# A nanobody against ubiquitin-related modifier 1, residue by residue

The starting design was a 119-residue nanobody (VHH) that sat against strands, loops and a helix of its target, ubiquitin-related modifier 1.

Target sequence: MVRVIIEFLGGLDVIVKKQRQYKVDVQLDGKDEINVGDLIQWIVDNLIEHEGDVNVFLENDSIRPGILTLINDTDWELEGEKEYVLEDGDVVSFTSTLHGG

Starting design: QLQLVESGGGLVQPGGSLRLSCEASGSISGIVADAWYRQAPGKQRELVAWIRKDGRAYYADSVKGRFTISRDNAKNTVYLQMNSLRPEDTAIYYCAALARDSSSYSIHWGKGTPVTVSS

The predicted pose of the binder on its target:
Amino acid sequence: MVRVIIEFLGGLDVIVKKQRQYKVDVQLDGKDEINVGDLIQWIVDNLIEHEGDVNVFLENDSIRPGILTLINDTDWELEGEKEYVLEDGDVVSFTSTLHGG
Amino acid sequence: QLQLVESGGGLVQPGGSLRLSCEASGSISGIVADAWYRQAPGKQRELVAWIRKDGRAYYADSVKGRFTISRDNAKNTVYLQMNSLRPEDTAIYYCAALARDSSSYSIHWGKGTPVTVSS
């Protein structure tokens, strides 16, 4: 079991009951460690309100291009993406990619 | 408005060093992290180094041990010290800042500074 904070920003909250932040305890049978890949599946199974909204979040079983994924204000690419093992108090944020100036 | 201006790029021989600078101005209070990216001709832009506001730094495997990212908060300036440069480090280097408000993140880009590593 790991306690994490999940954020849905840049308009993504609409697919998760219009709630931008979730403080959740994640537990999966037979797993000693919970990684970000497991968390993504948990989000699909527990937080996404309508089955049609899954494709707002995922494409080809991966986070859609255009969604920035951050672990504690750090691009998940540098933490191992789906393979990052979550620790208690981690903040995982999903937001639309903004084309900055 | 957040503005980022890179400097320090140029032509250098293999094995040489350069220090890139990125000065931030304008609406800087929301910045939570800074980064350097690079883009070689015909390739996608790739993340090189990242520094959180608390000073913790991260690096792509291709540059670990050779590059160091740092920040001078008094000058609102982020640096990339590049040592032991290789021809494959040739690219346009972009400074980026990650800003956060209550409802979104945004990433802001500089215009880039070219680095060429060649004999």
């Amino acid at each position: 079991m790991v306690r994490v904070i999940i954020e849905f920003l840049g308009g993504l909250d609409v697919i998760v009951k219009k709630q931008r932040q979730y403080k959740v305890d994640v537990q999966l049978d037979g797993k000693d460690e919970i990684n970000v890949g497991d968390l993504i599946q948990w989000i699909v199974d527990n937080l996404i309100e309508h089955e049609g909204d899954v494709n707002v979040f995922l494409e080809n079983d991966s986070i859609r291009p255009g969604i920035l994924t951050l672990i504690n204000d750090t691009d998940w690419e540098l933490e191992g993406e789906k393979e990052y093992v979550l620790e208690d108090g981690d903040v995982v944020s999903f937001t639309s990619t903004l084309h900055g100036g | 408005q957040l503005q980022l201006v890179e400097s320090g790029g140029g032509l250098v021989q293999p094995g040489g060093s350069l220090r890139l600078s990125c000065e931030a101005s304008g609406s800087i209070s929301g910045i939570v992290a800074d980064a350097w990216y690079r883009q070689a001709p015909g390739k996608q832009r790739e993340l090189v180094a990242w520094i959180r506001k608390d000073g913790r730094a991260y690096y792509a495997d291709s540059v670990k041990g050779r590059f160091t990212i740092s920040r001078d908060n008094a000058k609102n300036t982020v640096y990339l010290q590049m040592n032991s440069l290789r021809p494959e480090d040739t690219a346009i280097y972009y400074c980026a800042a990650l800003a956060r408000d209550s409802s979104s993140y945004s990433i802001h880009w500089g215009k880039g500074t070219p680095v060429t590593v060649s004999s």

All structures and binding changes here came from computational prediction, not measurement. Numbering is sequential along each chain, with no antibody scheme applied.

In the binder's CDR2, Trp50 lay across target Leu70, Asp73, Thr74, Asp75 and Leu78, while Arg52 and Tyr58 hydrogen-bonded to the target's Asn72 backbone and Glu79, respectively. Val32 of CDR1 rested on target Asp73, and framework Leu47 on target Asp75 and Leu78. From CDR3, Tyr105 covered part of the target's strands, Arg100 formed a salt bridge with target Glu7, and Ser103 and Ile107 made backbone hydrogen bonds to target loops.

## CDR3 and the target's strands

Looking at H108L, the predicted binding verdict was favorable. In CDR3, His108 had only grazed target Gly100, and the leucine found no lasting partner. Elsewhere, binder Tyr58 lost its hydrogen bond to target Glu79, so the contacts did not explain the gain. This mutant became the reference, the best design so far and the base for further mutations.

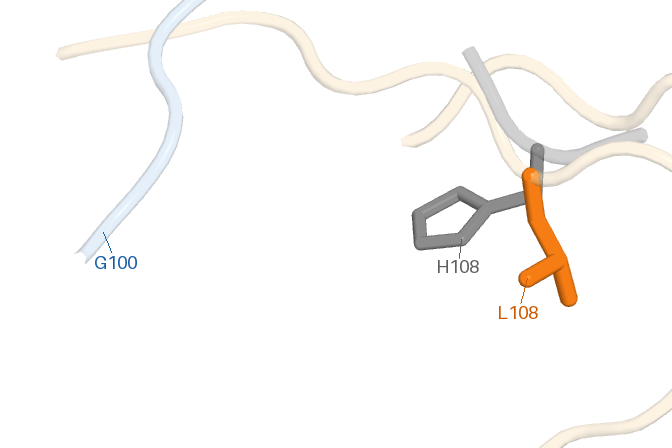
H108L beside target Gly100, with the old side chain gray, the new one orange and the target's residues blue. Throughout, dashed lines are the polar contacts of just the one model drawn; a bond that most other predictions lack is treated as absent in the text.

For the R100I mutant, the predicted strength of binding shrank sharply. Binder Arg100 had paired its charge with target Glu7 and leaned on target Leu9. Isoleucine is shorter and uncharged, so losing the salt bridge was a plausible cause, but the mutant could not be placed reliably enough to read its contacts. Arginine stayed.

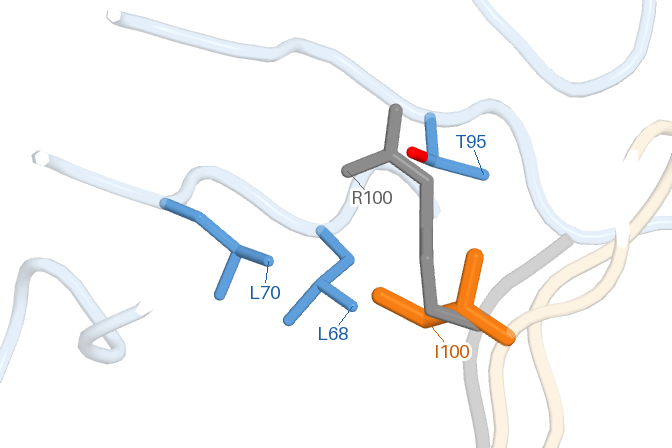
R100I with target Leu68, Leu70 and Thr95, the old binder laid onto the new pose.

## CDR2, CDR3 and the target's loops and helix

Modelled binding after R52K and S104D together was far worse than that of the reference. In CDR2, Lys52 traded the bond to the target's Asn72 backbone for one to Thr74, and lay against target Thr74 and Leu78. In CDR3, Asp104 formed a salt bridge with target Arg20, where serine had made only light contact. The binder shifted, parting its Leu47 from target Asp75 and Leu78 and its Trp50 from target Leu70. That lost packing may have outweighed the new contacts, though this mutant could not assign blame to either mutation. Both were dropped.

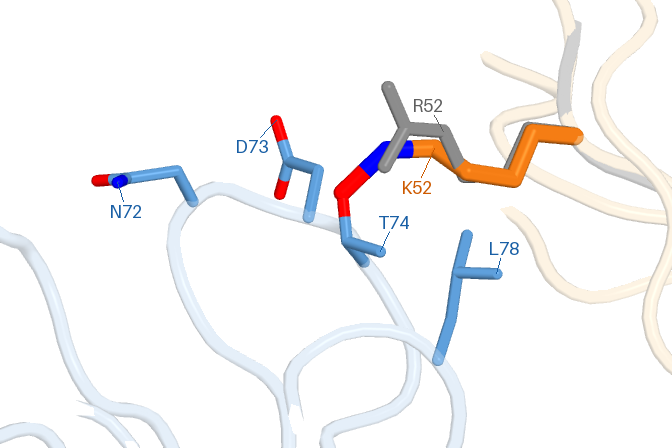
R52K with target Asn72, Asp73, Thr74 and Leu78, the old binder laid onto the new pose.

The binder with Y58I was predicted to match the reference. Its Tyr58 had spanned target Thr74, Leu78 and Glu79, whereas isoleucine reached only Leu78. The ring's broader coverage therefore seemed to add little, and the mutation was not kept.

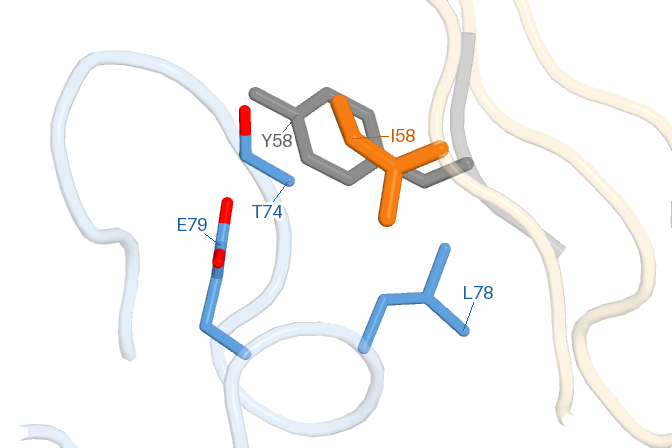
Y58I with target Thr74, Leu78 and Glu79.

For S103D, the computed verdict on binding was unfavorable. Binder Ser103 had touched target Arg20 and bonded, backbone to backbone, with target Gly10. Aspartate gained a salt bridge to Arg20 but gave up the Gly10 bond, and binder Trp50 and Arg52 also lost their bonds to the target's backbone. Although binder Tyr58 regained its bond to target Glu79, the exchange appeared to be a poor one, and serine remained.

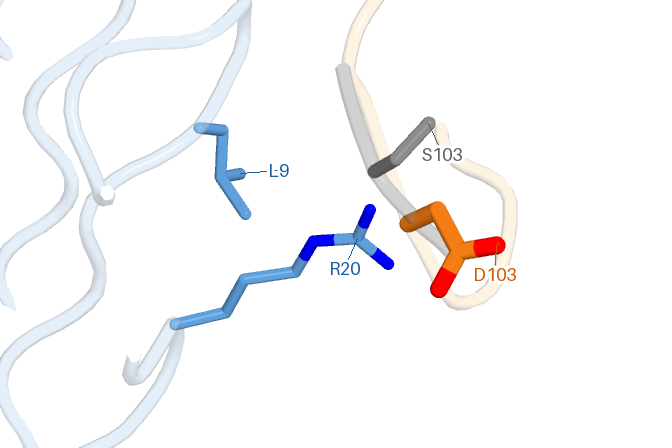
S103D with target Leu9 and Arg20.

With Y58K, the predicted strength of binding grew greatly. Lysine preserved the tyrosine's contact with target Leu78 and Glu79, let go of Thr74, and added a salt bridge to Glu79. Binder Trp50 meanwhile slipped off target Leu78. Since isoleucine here had made little difference, the likely benefit was a positive charge beside the helix's glutamate. Y58K joined H108L in the reference.

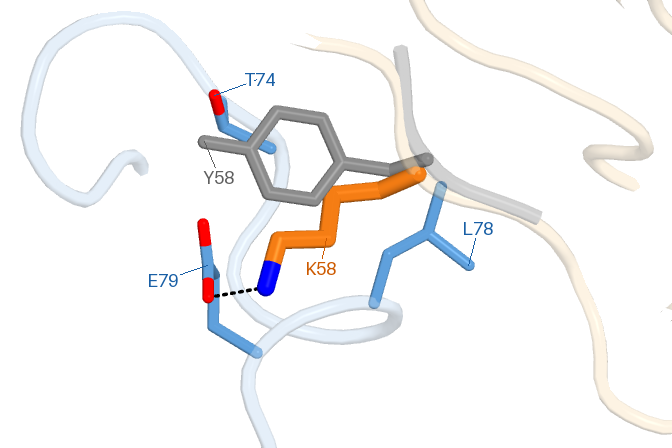
Y58K with target Thr74, Leu78 and Glu79.

Expected binding after S104D alone was on par with that of the reference. Binder Ser104 had merely brushed target Leu9 and Gly10, while aspartate bonded to the Gly10 backbone and paired with target Arg20. Its neighbor Ser103, however, swapped its own Gly10 bond for one to Arg20. The loop seemed to have rearranged its polar contacts for no net gain, and the mutation was left out.

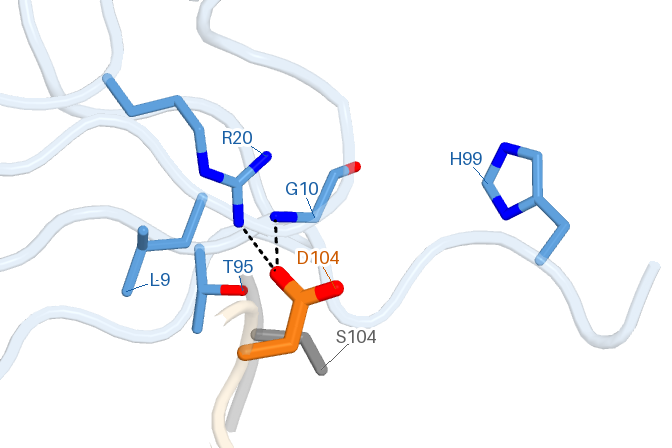
S104D with target Leu9, Gly10, Arg20, Thr95 and His99.

## Around target Asp73

The binder carrying V32I matched the reference in predicted binding. Valine and isoleucine both rested on target Asp73, and an extra carbon presumably offered that carboxylate little. Small changes elsewhere ran both ways: binder Tyr105 lost its hydrogen bond to Asp73, and binder Trp109 gained one to target His99. The reference was unchanged.

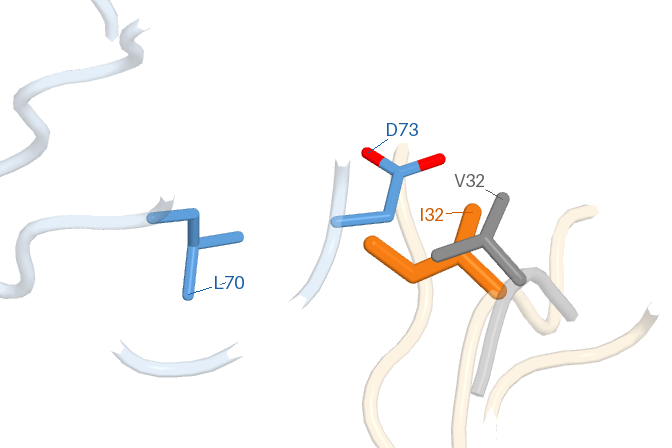
V32I with target Leu70 and Asp73.

Looking at Y105F, the modelled binding verdict was unfavorable. Binder Tyr105 had lain over target Leu9, Leu70, Ser93 and Thr95 and hydrogen-bonded to Asp73. Phenylalanine, which lacks the hydroxyl, settled on target Leu68, Leu70 and Thr95, and the binder's Leu98 lost touch with Leu70. The hydroxyl may have helped position the ring as well as supplying a bond, since V32I had shed that bond without evident cost. Tyrosine was retained.

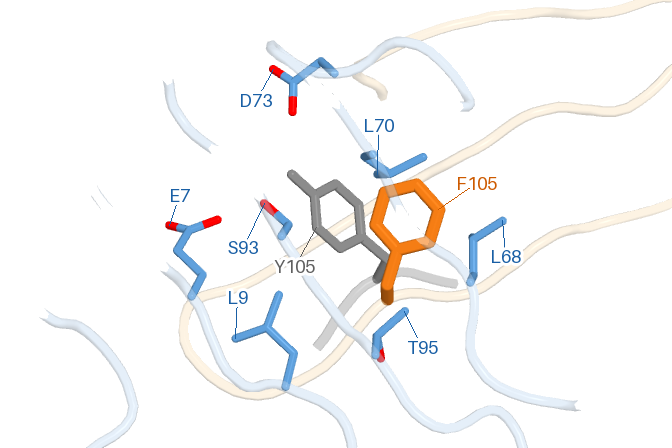
Y105F with target Glu7, Leu9, Leu68, Leu70, Asp73, Ser93 and Thr95.

For the double mutant R52H and S104T, computed binding weakened. Binder His52 exchanged the bond to the target's Asn72 backbone for one to Thr74, and sat against Asp73 and Thr74. Binder Thr104, like serine, only skimmed the target. Binder Lys58 lost its packing against target Glu79, which may have contributed, but the effects of the two mutations could not be separated. Neither was kept.

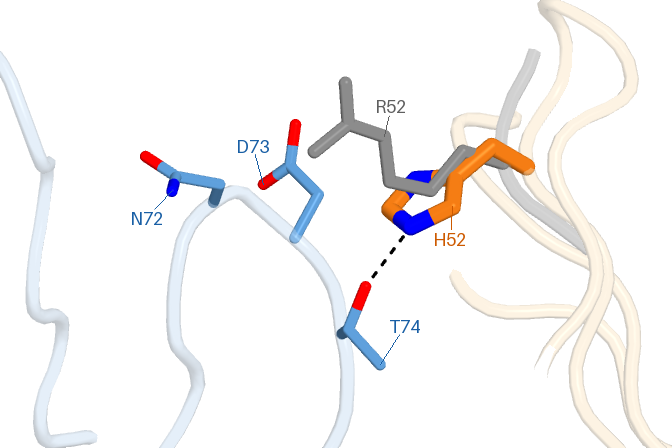
R52H with target Asn72, Asp73 and Thr74.

## CDR3 beside target Arg20 and the C-terminal tail

Predicted binding after S103D, now made alongside Lys58, was level with that of the reference. Binder Asp103 again turned serine's contact with target Arg20 into a salt bridge, but this time the backbone bond to target Gly10 survived, as did the CDR2 hydrogen bonds. The contrast suggested that those losses had caused the earlier penalty, and that the bridge itself was worth little. The mutation was not adopted.

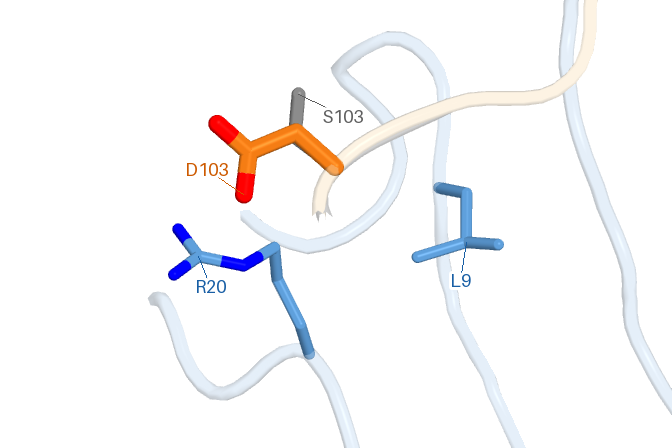
S103D with target Leu9 and Arg20.

The binder with I107L was expected to bind about as well as the reference. By this point its Ile107 made only faint contact with target Leu68. Leucine's backbone bonded to target Leu98 and His99, and binder residues 104 to 106 also engaged target Leu98. Chain ends are often flexible, so the cost of pinning this one may have offset the new bonds. Isoleucine stayed.

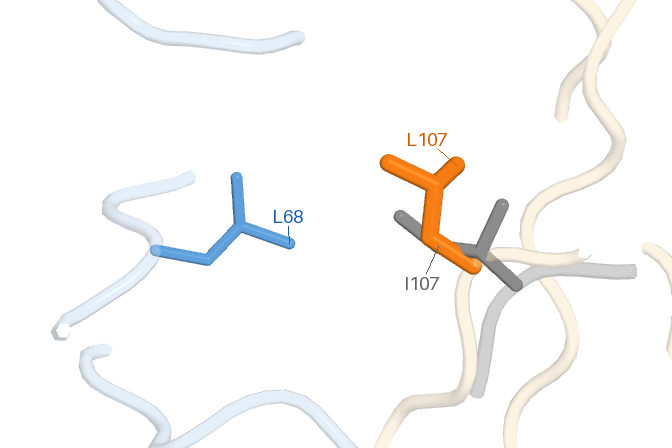
I107L with target Leu68.

## The target's Asn72 loop and its surroundings

For R52K alone, the predicted binding verdict was neutral. Lysine reproduced arginine's hydrogen bond to the target's Asn72 backbone, as another long, positive donor might, and was not carried forward. R52K and S104D had now each been tolerated singly, so their earlier failure perhaps arose from the combination, or from the older reference with Tyr58.

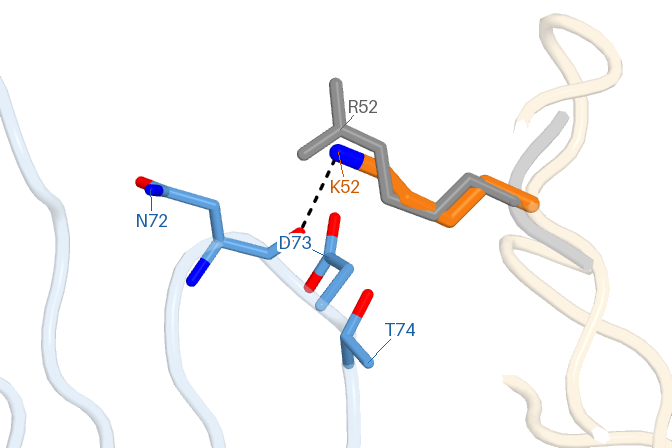
R52K with target Asn72, Asp73 and Thr74.

With V32R and R52L together, the modelled strength of binding grew slightly. Binder Arg32 kept valine's contact with target Asp73 and added a salt bridge to it. Binder Leu52 gave up the bond to target Asn72 and also settled against Asp73, while binder Tyr105 drew away from target Ser93. Pairing the aspartate's charge may have helped, but neither mutation was tested alone. Both entered the reference.

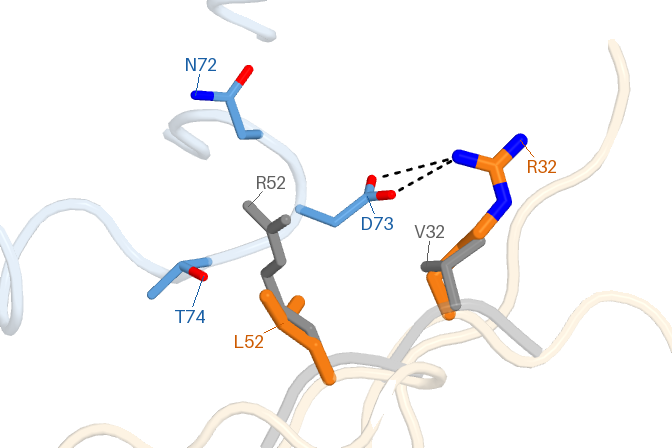
R52L and V32R with target Asn72, Asp73 and Thr74.

Computed binding after K58Q and Y105M was far worse than that of the reference. The binder took up a different pose. Its Gln58 hydrogen-bonded to target Glu77, replacing lysine's hold on Leu78 and Glu79. Its Met105 touched only target Leu9, without tyrosine's contacts to Leu70, Thr95 and Asp73. Removing both a charge pair and a broad ring probably unseated the binder, although each mutation's share was unknown. Both were discarded.

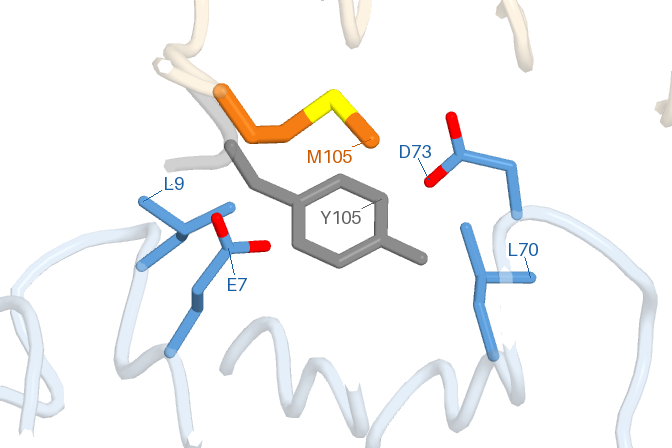
Y105M with target Glu7, Leu9, Leu70 and Asp73, the old binder laid onto the new pose.

## The interface as a whole

The best design carried V32R, R52L, Y58K and H108L. It was predicted to bind far better than the starting design, with a confidently modelled interface.

Final design: QLQLVESGGGLVQPGGSLRLSCEASGSISGIRADAWYRQAPGKQRELVAWILKDGRAKYADSVKGRFTISRDNAKNTVYLQMNSLRPEDTAIYYCAALARDSSSYSILWGKGTPVTVSS

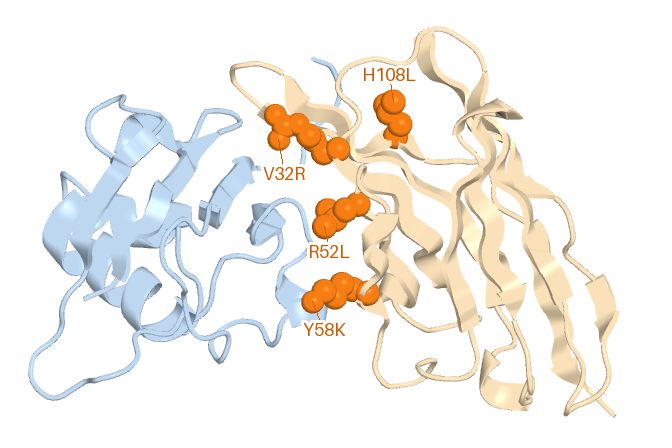
The final complex, with the target pale blue, the binder pale orange and the side chains that differ from the start as orange spheres.

The predictions favored positive side chains facing the target's acidic residues: most clearly binder Lys58 at Glu79, then Arg100 at Glu7 and, more tentatively, Arg32 at Asp73 in company with Leu52. They also favored tyrosine at binder position 105, with its ring on target Leu9 and Leu70 and a hydrogen bond to Asp73. Binder Leu47, Trp50 and Leu98 supplied further nonpolar packing, though they were never mutated, and serine sufficed at 103 for the backbone bond to target Gly10.

Acidic side chains facing target Arg20 and extra bonds to the target's tail brought no predicted gain. The changes to avoid, on these predictions, were those that removed the binder's Arg100, replaced its Tyr105, or pulled its Leu47 and Trp50 out of their places on the target.